Mutating a minibinder against a phage integrase family protein from Oscillospiraceae

Target sequence, possibly a single domain: MLKIKSLKLDLAKARHALTAEELERMRDACRTYKEKALVEFFVSSGCRLSEAVGIRIDQINWRDRSVMVHGKGNKDRMVYFSVRTKLMLEEYLRNRKGGTALFASSRTPYDSMGPRAIQKLLQQIGERAHEERRVHPHLMRHTFATSALNAGMDIMVIQRLLGHNDIKTTQIYAELSQTTVQYQYERLVA

Starting binder: DDDDEEFDELVKEFFVNRTSAYYDIQELKEEIEEDDEDDEELEEYIEEIWEDANEITEEFLESVKELTDDEELIELAYEIVEIVYKKFIGEQ

Modelled complex:
């Protein structure tokens, strides 16, 4: 009798995050520096859609690759982005006609892209990439989280980067951990 | 011991992905309340997130059952699912 022991199920690739192949198809499907920057920013930062809409160019710390984002309810947090994202943003901004928002409409007066415009653009990129599922900002956030977890980042750091740093999340994870400790103790002493 | 480490990684993946679904849904519900536009597209999106959350739960339990035959560890996985359900989504 043989069991498939330690079968590592790649939950990051299953349904809740883009696989490495899917992400590369997204990258290949981008036609403009705006699209490239958008994909890279969301996948590397964990930023919420509503937060991204409010980012201004002058808020970005290019040295640290970070920006303070403003969530609903005055919940500000620092998000970070990859070197690839920085390079794509720099190309996008160099080639763009105007505006102060990080992601701006291509039409005068170059106001911030609204949430629906960003959602639609991501969806269009995913359709061009022939992704089997609809690509939404939440899928990009799942991809960020899964990638960070696979890279060994501490789970509570991931939750903080996603903006889930309220006491409820901490308490639930503590309860999960305690339940696991109780199980291990009972096996030892039983 | 090796099963305990793999189990712990499965729990972490479940927790991160499941909590992300919860918070994303809450944000979208707030956006719908603030926006008077046609929100059928956003409601459809929320339903997709709920479906993903259910699949996350099912895949976690299936992965644990593939990892081990230890009935006590499998039972622990169900307890973990119940804890998250009661605390985050016990309303629906």
């Amino acid at each position: 009798m043989l069991k498939i022991k330690s079968l590592k199920l790649d939950l990051a690739k299953a349904r809740h995050a883009l696989t490495a192949e899917e992400l590369e198809r997204m990258r290949d499907a981008c036609r403009t520096y705006k699209e490239k920057a958008l994909v890279e920013f969301f996948v590397s930062s964990g930023c919420r859609l509503s937060e991204a809409v409010g980012i201004r160019i002058d808020q970005i710390n290019w040295r640290d690759r970070s920006v303070m984002v403003h969530g609903k309810g005055n919940k500000d947090r620092m998000v970070y982005f990859s070197v690839r994202t920085k390079l794509m943003l720099e190309e996008y901004l160099r080639n763009r006609k105007g505006g102060t928002a990080l992601f701006a409409s291509s039409r005068t007066p170059y106001d911030s892209m609204g949430p629906r415009a960003i959602q639609k653009l991501l969806q269009q990129i995913g359709e061009r990439a022939h992704e089997e599922r609809r690509v939404h900002p939440h899928l990009m956030r799942h991809t960020f989280a899964t990638s960070a977890l696979n890279a060994g980042m501490d789970i509570m750091v991931i939750q903080r980067l996603l903006g889930h740093n309220d006491i409820k999340t901490t308490q639930i994870y503590a309860e999960l951990s305690q339940t696991t400790v109780q199980y291990q103790y009972e096996r030892l002493v039983a | 011991d090796d099963d305990d480490e793999e189990f712990d990684e499965l729990v972490k993946e479940f927790f991160v992905n499941r909590t992300s679904a919860y918070y994303d849904i809450q944000e979208l519900k707030e956006e719908i309340e603030e926006d008077d536009e046609d929100d059928e597209e956003l409601e459809e999106y929320i339903e997709e997130i709920w479906e993903d959350a259910n699949e996350i739960t099912e895949e976690f339990l299936e992965s644990v059952k593939e990892l081990t035959d230890d009935e006590e560890l499998i039972e622990l996985a169900y307890e973990i699912v119940e804890i998250v359900y009661k605390k985050f989504i016990g309303e629906q």

All structures and binding effects here are computed, not measured.

1. What follows from the mutations F15T in helix 1 and I49Y in helix 2? Result: The mutant ranks worse and is dropped. Binder Phe15 lies against target Ile155, Gln159, Thr169, Ile172, Tyr173 and Leu176, and binder Ile49 against His138. The mutant cannot be placed reliably. Threonine probably underfills that largely nonpolar patch, but the bulkier Tyr49 may share the blame.

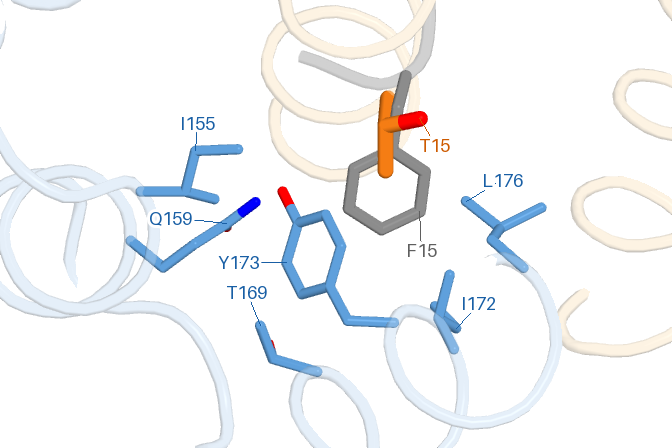
F15T beside target Ile155, Ile172, Tyr173 and Leu176, with the old side chain gray, the new one orange and target residues blue. These views use one predicted model apiece and draw its polar contacts as dashes; the text follows the consensus of the predictions, so the two can differ.

2. How does Y45H, in helix 2, compare with the starting design? Result: It is predicted to be neutral and is not kept. Binder Tyr45 rests on target His136 and His138 and hydrogen-bonds to the latter's backbone. Histidine touches Gln119 and Arg134 instead, apparently an even trade.

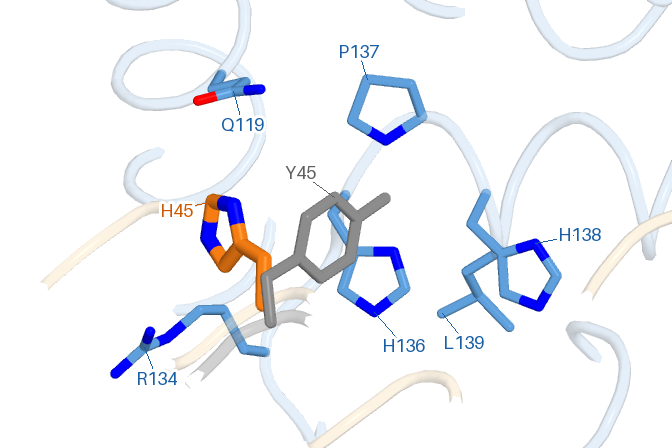
Y45H with target Gln119, Arg134, His136 and His138.

3. What does the loop mutation D39E do? Result: The rank is about the same, so Asp39 stays. Binder Asp39 only grazes target Arg116, and glutamate finds no lasting partner. Binder Asp38 gains a salt bridge to Arg116, suggesting that neighboring acids can cover for one another.

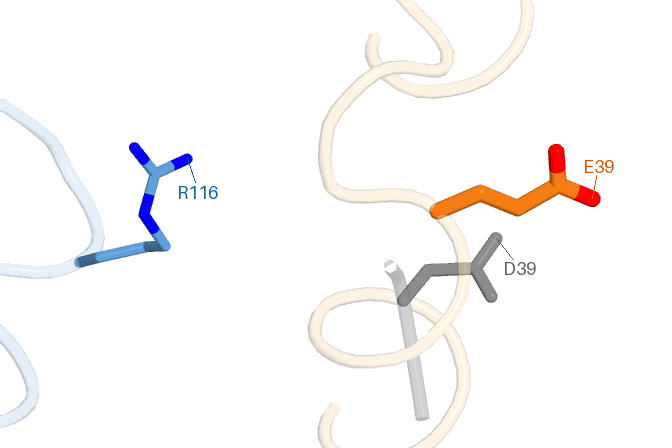
D39E near target Arg116.

4. What about L42M with E48Q, both in helix 2? Result: The score changes little, and neither is kept. Binder Leu42 brushes target Gln119, while binder Glu48 forms a salt bridge with Arg134 that uncharged glutamine cannot make. The mutant's placement is uncertain, so contacts cannot explain the tie.

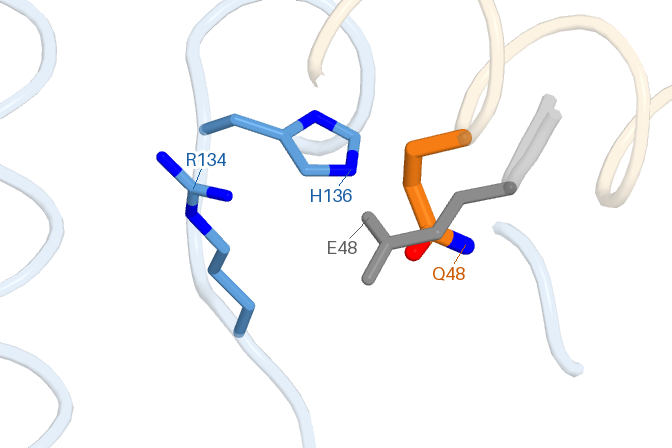
E48Q near target Arg134 and His136.

5. How does E55V, further along helix 2, fare? Result: It is expected neither to help nor to hurt, and is left behind. Binder Glu55 hardly reaches target Arg15 and His16. Valine touches Ala14, seemingly swapping one marginal contact for another.

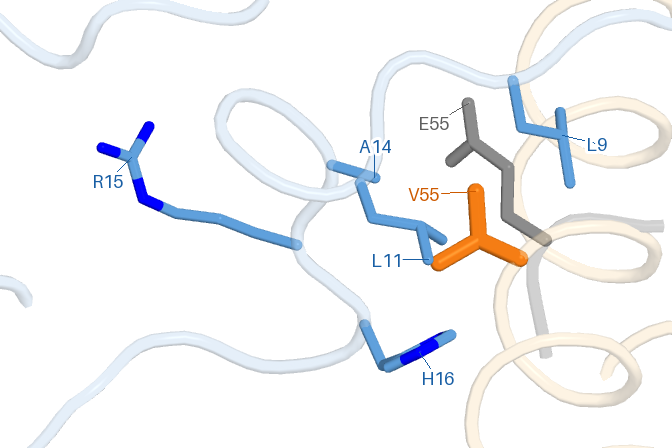
E55V with target Ala14, Arg15 and His16.

6. What is the effect of S20L in helix 1? Result: This mutant is far superior by the score and becomes the best design so far. Binder Ser20 just skims target His142 and His164, whereas leucine nestles against Arg141, His142, Leu162 and His164. It probably fills a hollow that serine leaves open, burying nonpolar surface against the target's leucine and histidine rings. Elsewhere, binder Val16 gains contact with target Leu149, and binder Tyr45 a hydrogen bond to His136.

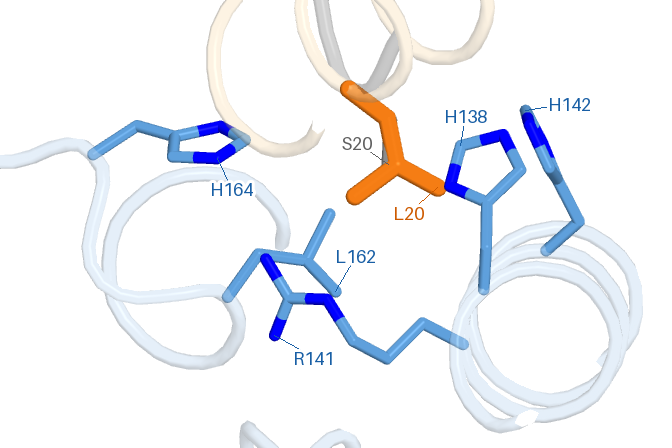
S20L among target His138, Arg141, His142, Leu162 and His164.

7. With Leu20 in place, what does I56D in helix 2 do? Result: It is predicted to be beneficial and is carried forward. Binder Ile56 simply leans on target His16; aspartate keeps that contact and adds a hydrogen bond. Giving the histidine a polar partner seems to outweigh losses elsewhere: binder Val16 leaves target Ile158, and binder Tyr45 loses its bond to the His138 backbone.

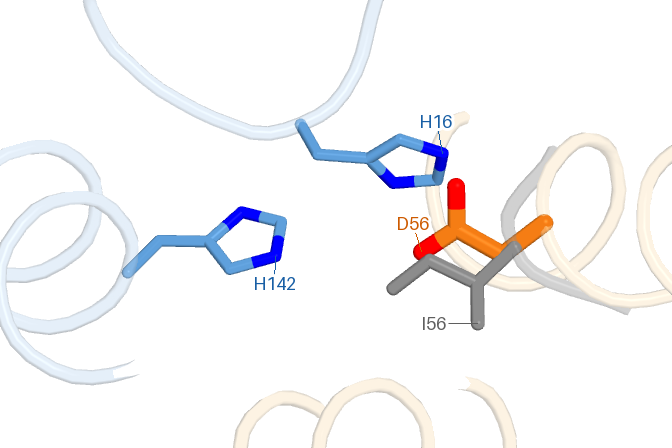
I56D with target His16 and His142.

8. How do T19S in helix 1 and I80N in helix 3 fare together? Result: The mutant is more likely to bind, by the model, and both are kept. Binder Ser19 preserves threonine's hydrogen bond to target Gln159. Binder Asn80 sits against Leu176, as isoleucine does, but its amide also hydrogen-bonds to Thr179. Binder Asp1 gains a salt bridge to Arg187, and binder Asp52 and Glu55 settle against His16. The added polar contacts may explain the gain, though neither mutation is tested alone.

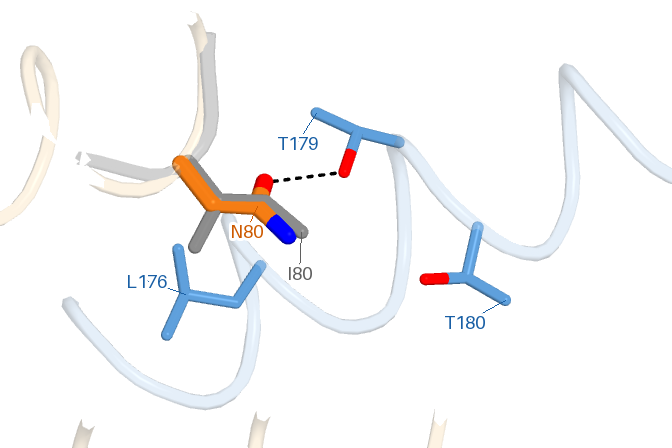
I80N with target Leu176, Thr179 and Thr180.

9. What happens with D24P and E27W in helix 1? Result: The pair ranks far worse and is discarded. Binder Asp24 hydrogen-bonds to target His138 and pairs with Arg141; binder Glu27 pairs with Arg48 and hydrogen-bonds to Ser50. No dependable binding arrangement emerges for the mutant. Both charges are gone, proline tends to break helices and tryptophan is bulky, so several causes are plausible.

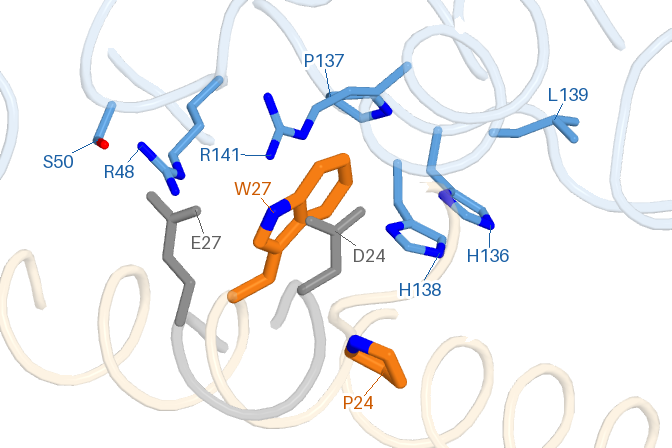
D24P and E27W with target Arg48, Ser50, His138 and Arg141.

10. What of E31I in helix 1, combined with Y45I, S63N and L67I in helix 2? Result: The combination is expected to help and becomes the best design so far. Binder Glu31 scarcely meets target Pro115, Arg116 and Gln119, whereas isoleucine packs against nonpolar Leu49 and Pro115. Binder Ile45 gives up tyrosine's hydrogen bond to His136 and contact with His138, lying against Gln119, Arg134 and His136. Binder positions 63 and 67 have no stable target contact before or after. Better hydrophobic packing is a reasonable guess, but no single mutation can be credited.

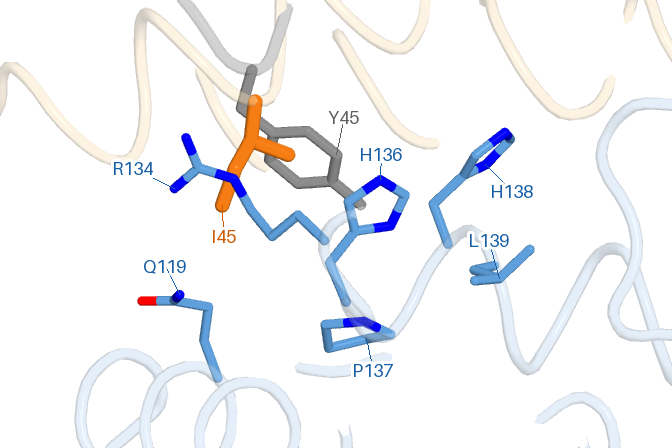
Y45I with target Gln119, Arg134, His136 and His138.

11. How does a mutant with D3S, L20D and E27N in helix 1 and E41W in helix 2 compare? Result: By the score it is far inferior, and it is dropped. Binder Asp20 gains a salt bridge to target Arg141 and a hydrogen bond to His164, but loses leucine's contacts with His138 and His142. Binder Asn27 still reaches Arg48 and Ser50 but loses glutamate's backbone hydrogen bonds to Leu49 and Ser50. Binder Trp41 lies on Leu49, Pro115, Arg116 and Gln119, sacrificing glutamate's salt bridges to Lys120 and Arg134 and its bond to Gln123. Position 3 stays clear of the target. Burying a charge at position 20 may be costly, though the other losses could matter too.

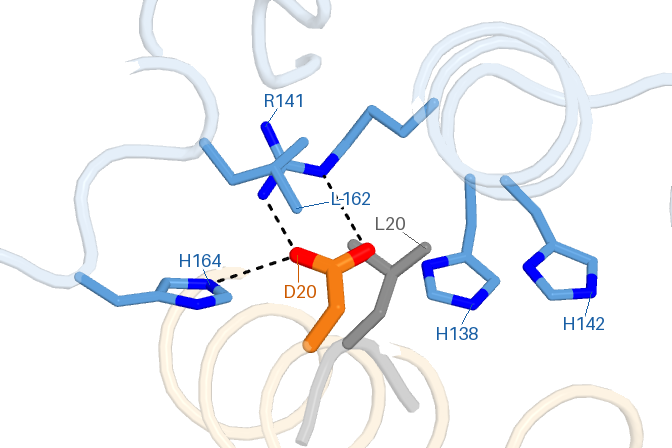
L20D among target His138, Arg141, His142, Leu162 and His164.

12. What comes of L20N and D24S in helix 1 with E41T and E48Y in helix 2? Result: The set is predicted to be strongly deleterious and is not kept. Binder Leu20 turns polar, and the binder loses the acids that pair with target Arg141 (Asp24), Lys120 (Glu41) and Arg134 (Glu41 and Glu48). The model finds no trustworthy placement. Since the earlier mutant containing E48Q is neutral, the other positions seem likelier causes, though tyrosine's bulk could contribute.

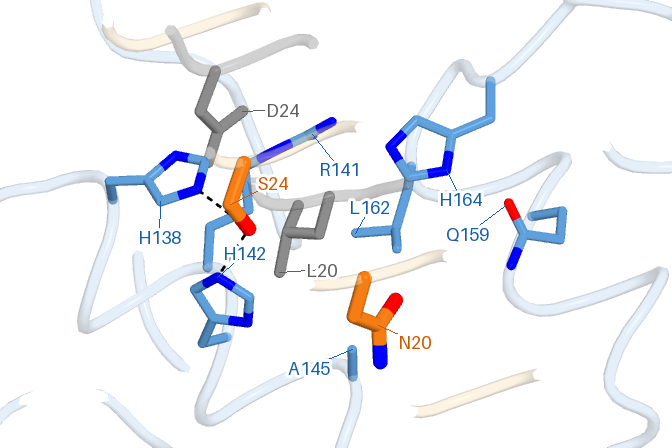
L20N and D24S with target His138, Arg141, His142, Leu162 and His164.

13. Does N17L in helix 1 matter? Result: It ranks about level with the best design so far, which keeps Asn17. Binder Asn17 touches and hydrogen-bonds to target His142; leucine retains only the touch. A new salt bridge from binder Glu30 to target Lys72 may compensate.

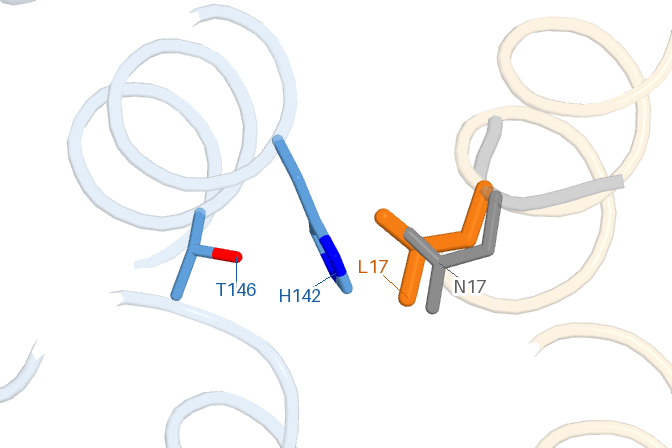
N17L with target His142 and Thr146.

14. How does K86R in helix 3 perform? Result: A neutral effect is predicted, and Lys86 stays. Either lysine or arginine at this binder position forms a salt bridge to target Glu175, so the two positive side chains appear interchangeable.

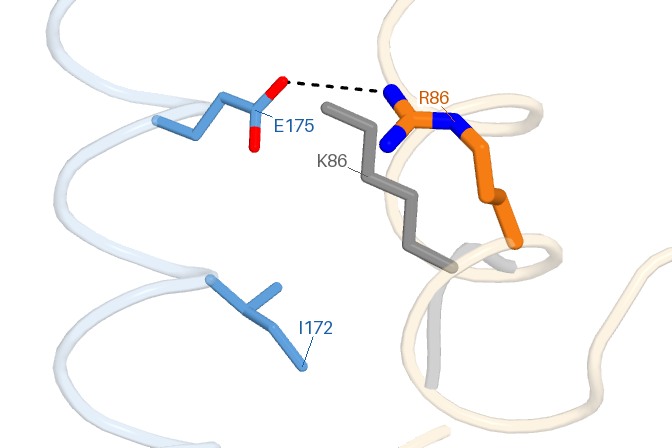
K86R with target Ile172 and Glu175.

15. What does L76V in helix 3 change? Result: The mutant is about as likely to bind, by the model, and is not adopted. Binder Val76 meets target Thr179 and Tyr183 just as leucine does, suggesting that a smaller nonpolar side chain suffices.

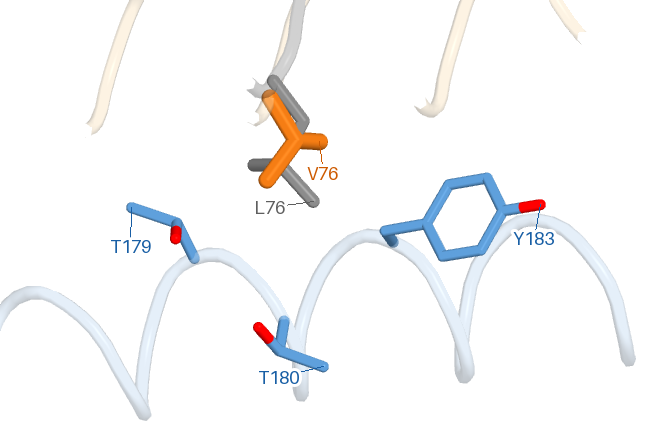
L76V with target Thr179, Thr180 and Tyr183.

The overall best is mutant 10, carrying T19S, S20L, E31I, Y45I, I56D, S63N, L67I and I80N. It ranks far better than the start, and its predicted interface is confident.

Final sequence: DDDDEEFDELVKEFFVNRSLAYYDIQELKEIIEEDDEDDEELEEIIEEIWEDANEDTEEFLENVKEITDDEELIELAYENVEIVYKKFIGEQ

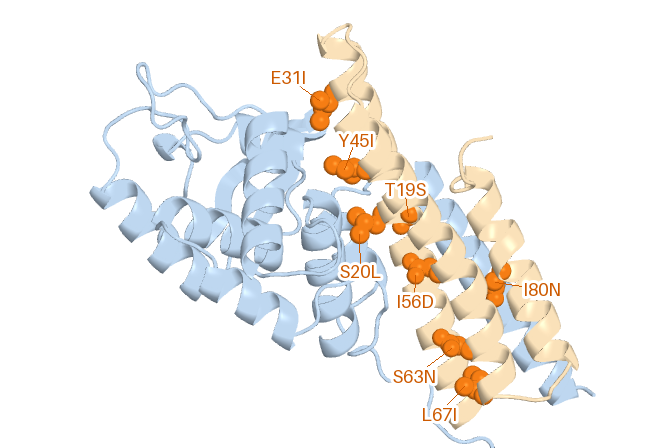
The final complex, with the target pale blue, the binder pale orange and side chains that differ from the start as orange spheres.

The predictions favor hydrophobic anchors on binder helix 1. The clearest is Leu20, between target Leu162 and the nearby histidines. Phe15, on the patch around target Ile155, Ile172 and Leu176, and Ile31, on Leu49 and Pro115, also look useful, though neither is tested alone.

Around these anchors, the predictions favor matched polar partners. Binder Asp56 suits target His16. The best design also offers Ser19 to Gln159, Asn80 to Thr179, Asp24 to Arg141, Glu27 to Ser50, and Glu41 to Lys120 and Arg134. Binder positions 17, 39, 45, 55, 76 and 86 tolerate the replacements tried.

The predictions argue against polar residues at position 20 and, less directly because the mutations come in groups, against shrinking Phe15, putting proline in helix 1 or removing the acids at 24, 27 and 41.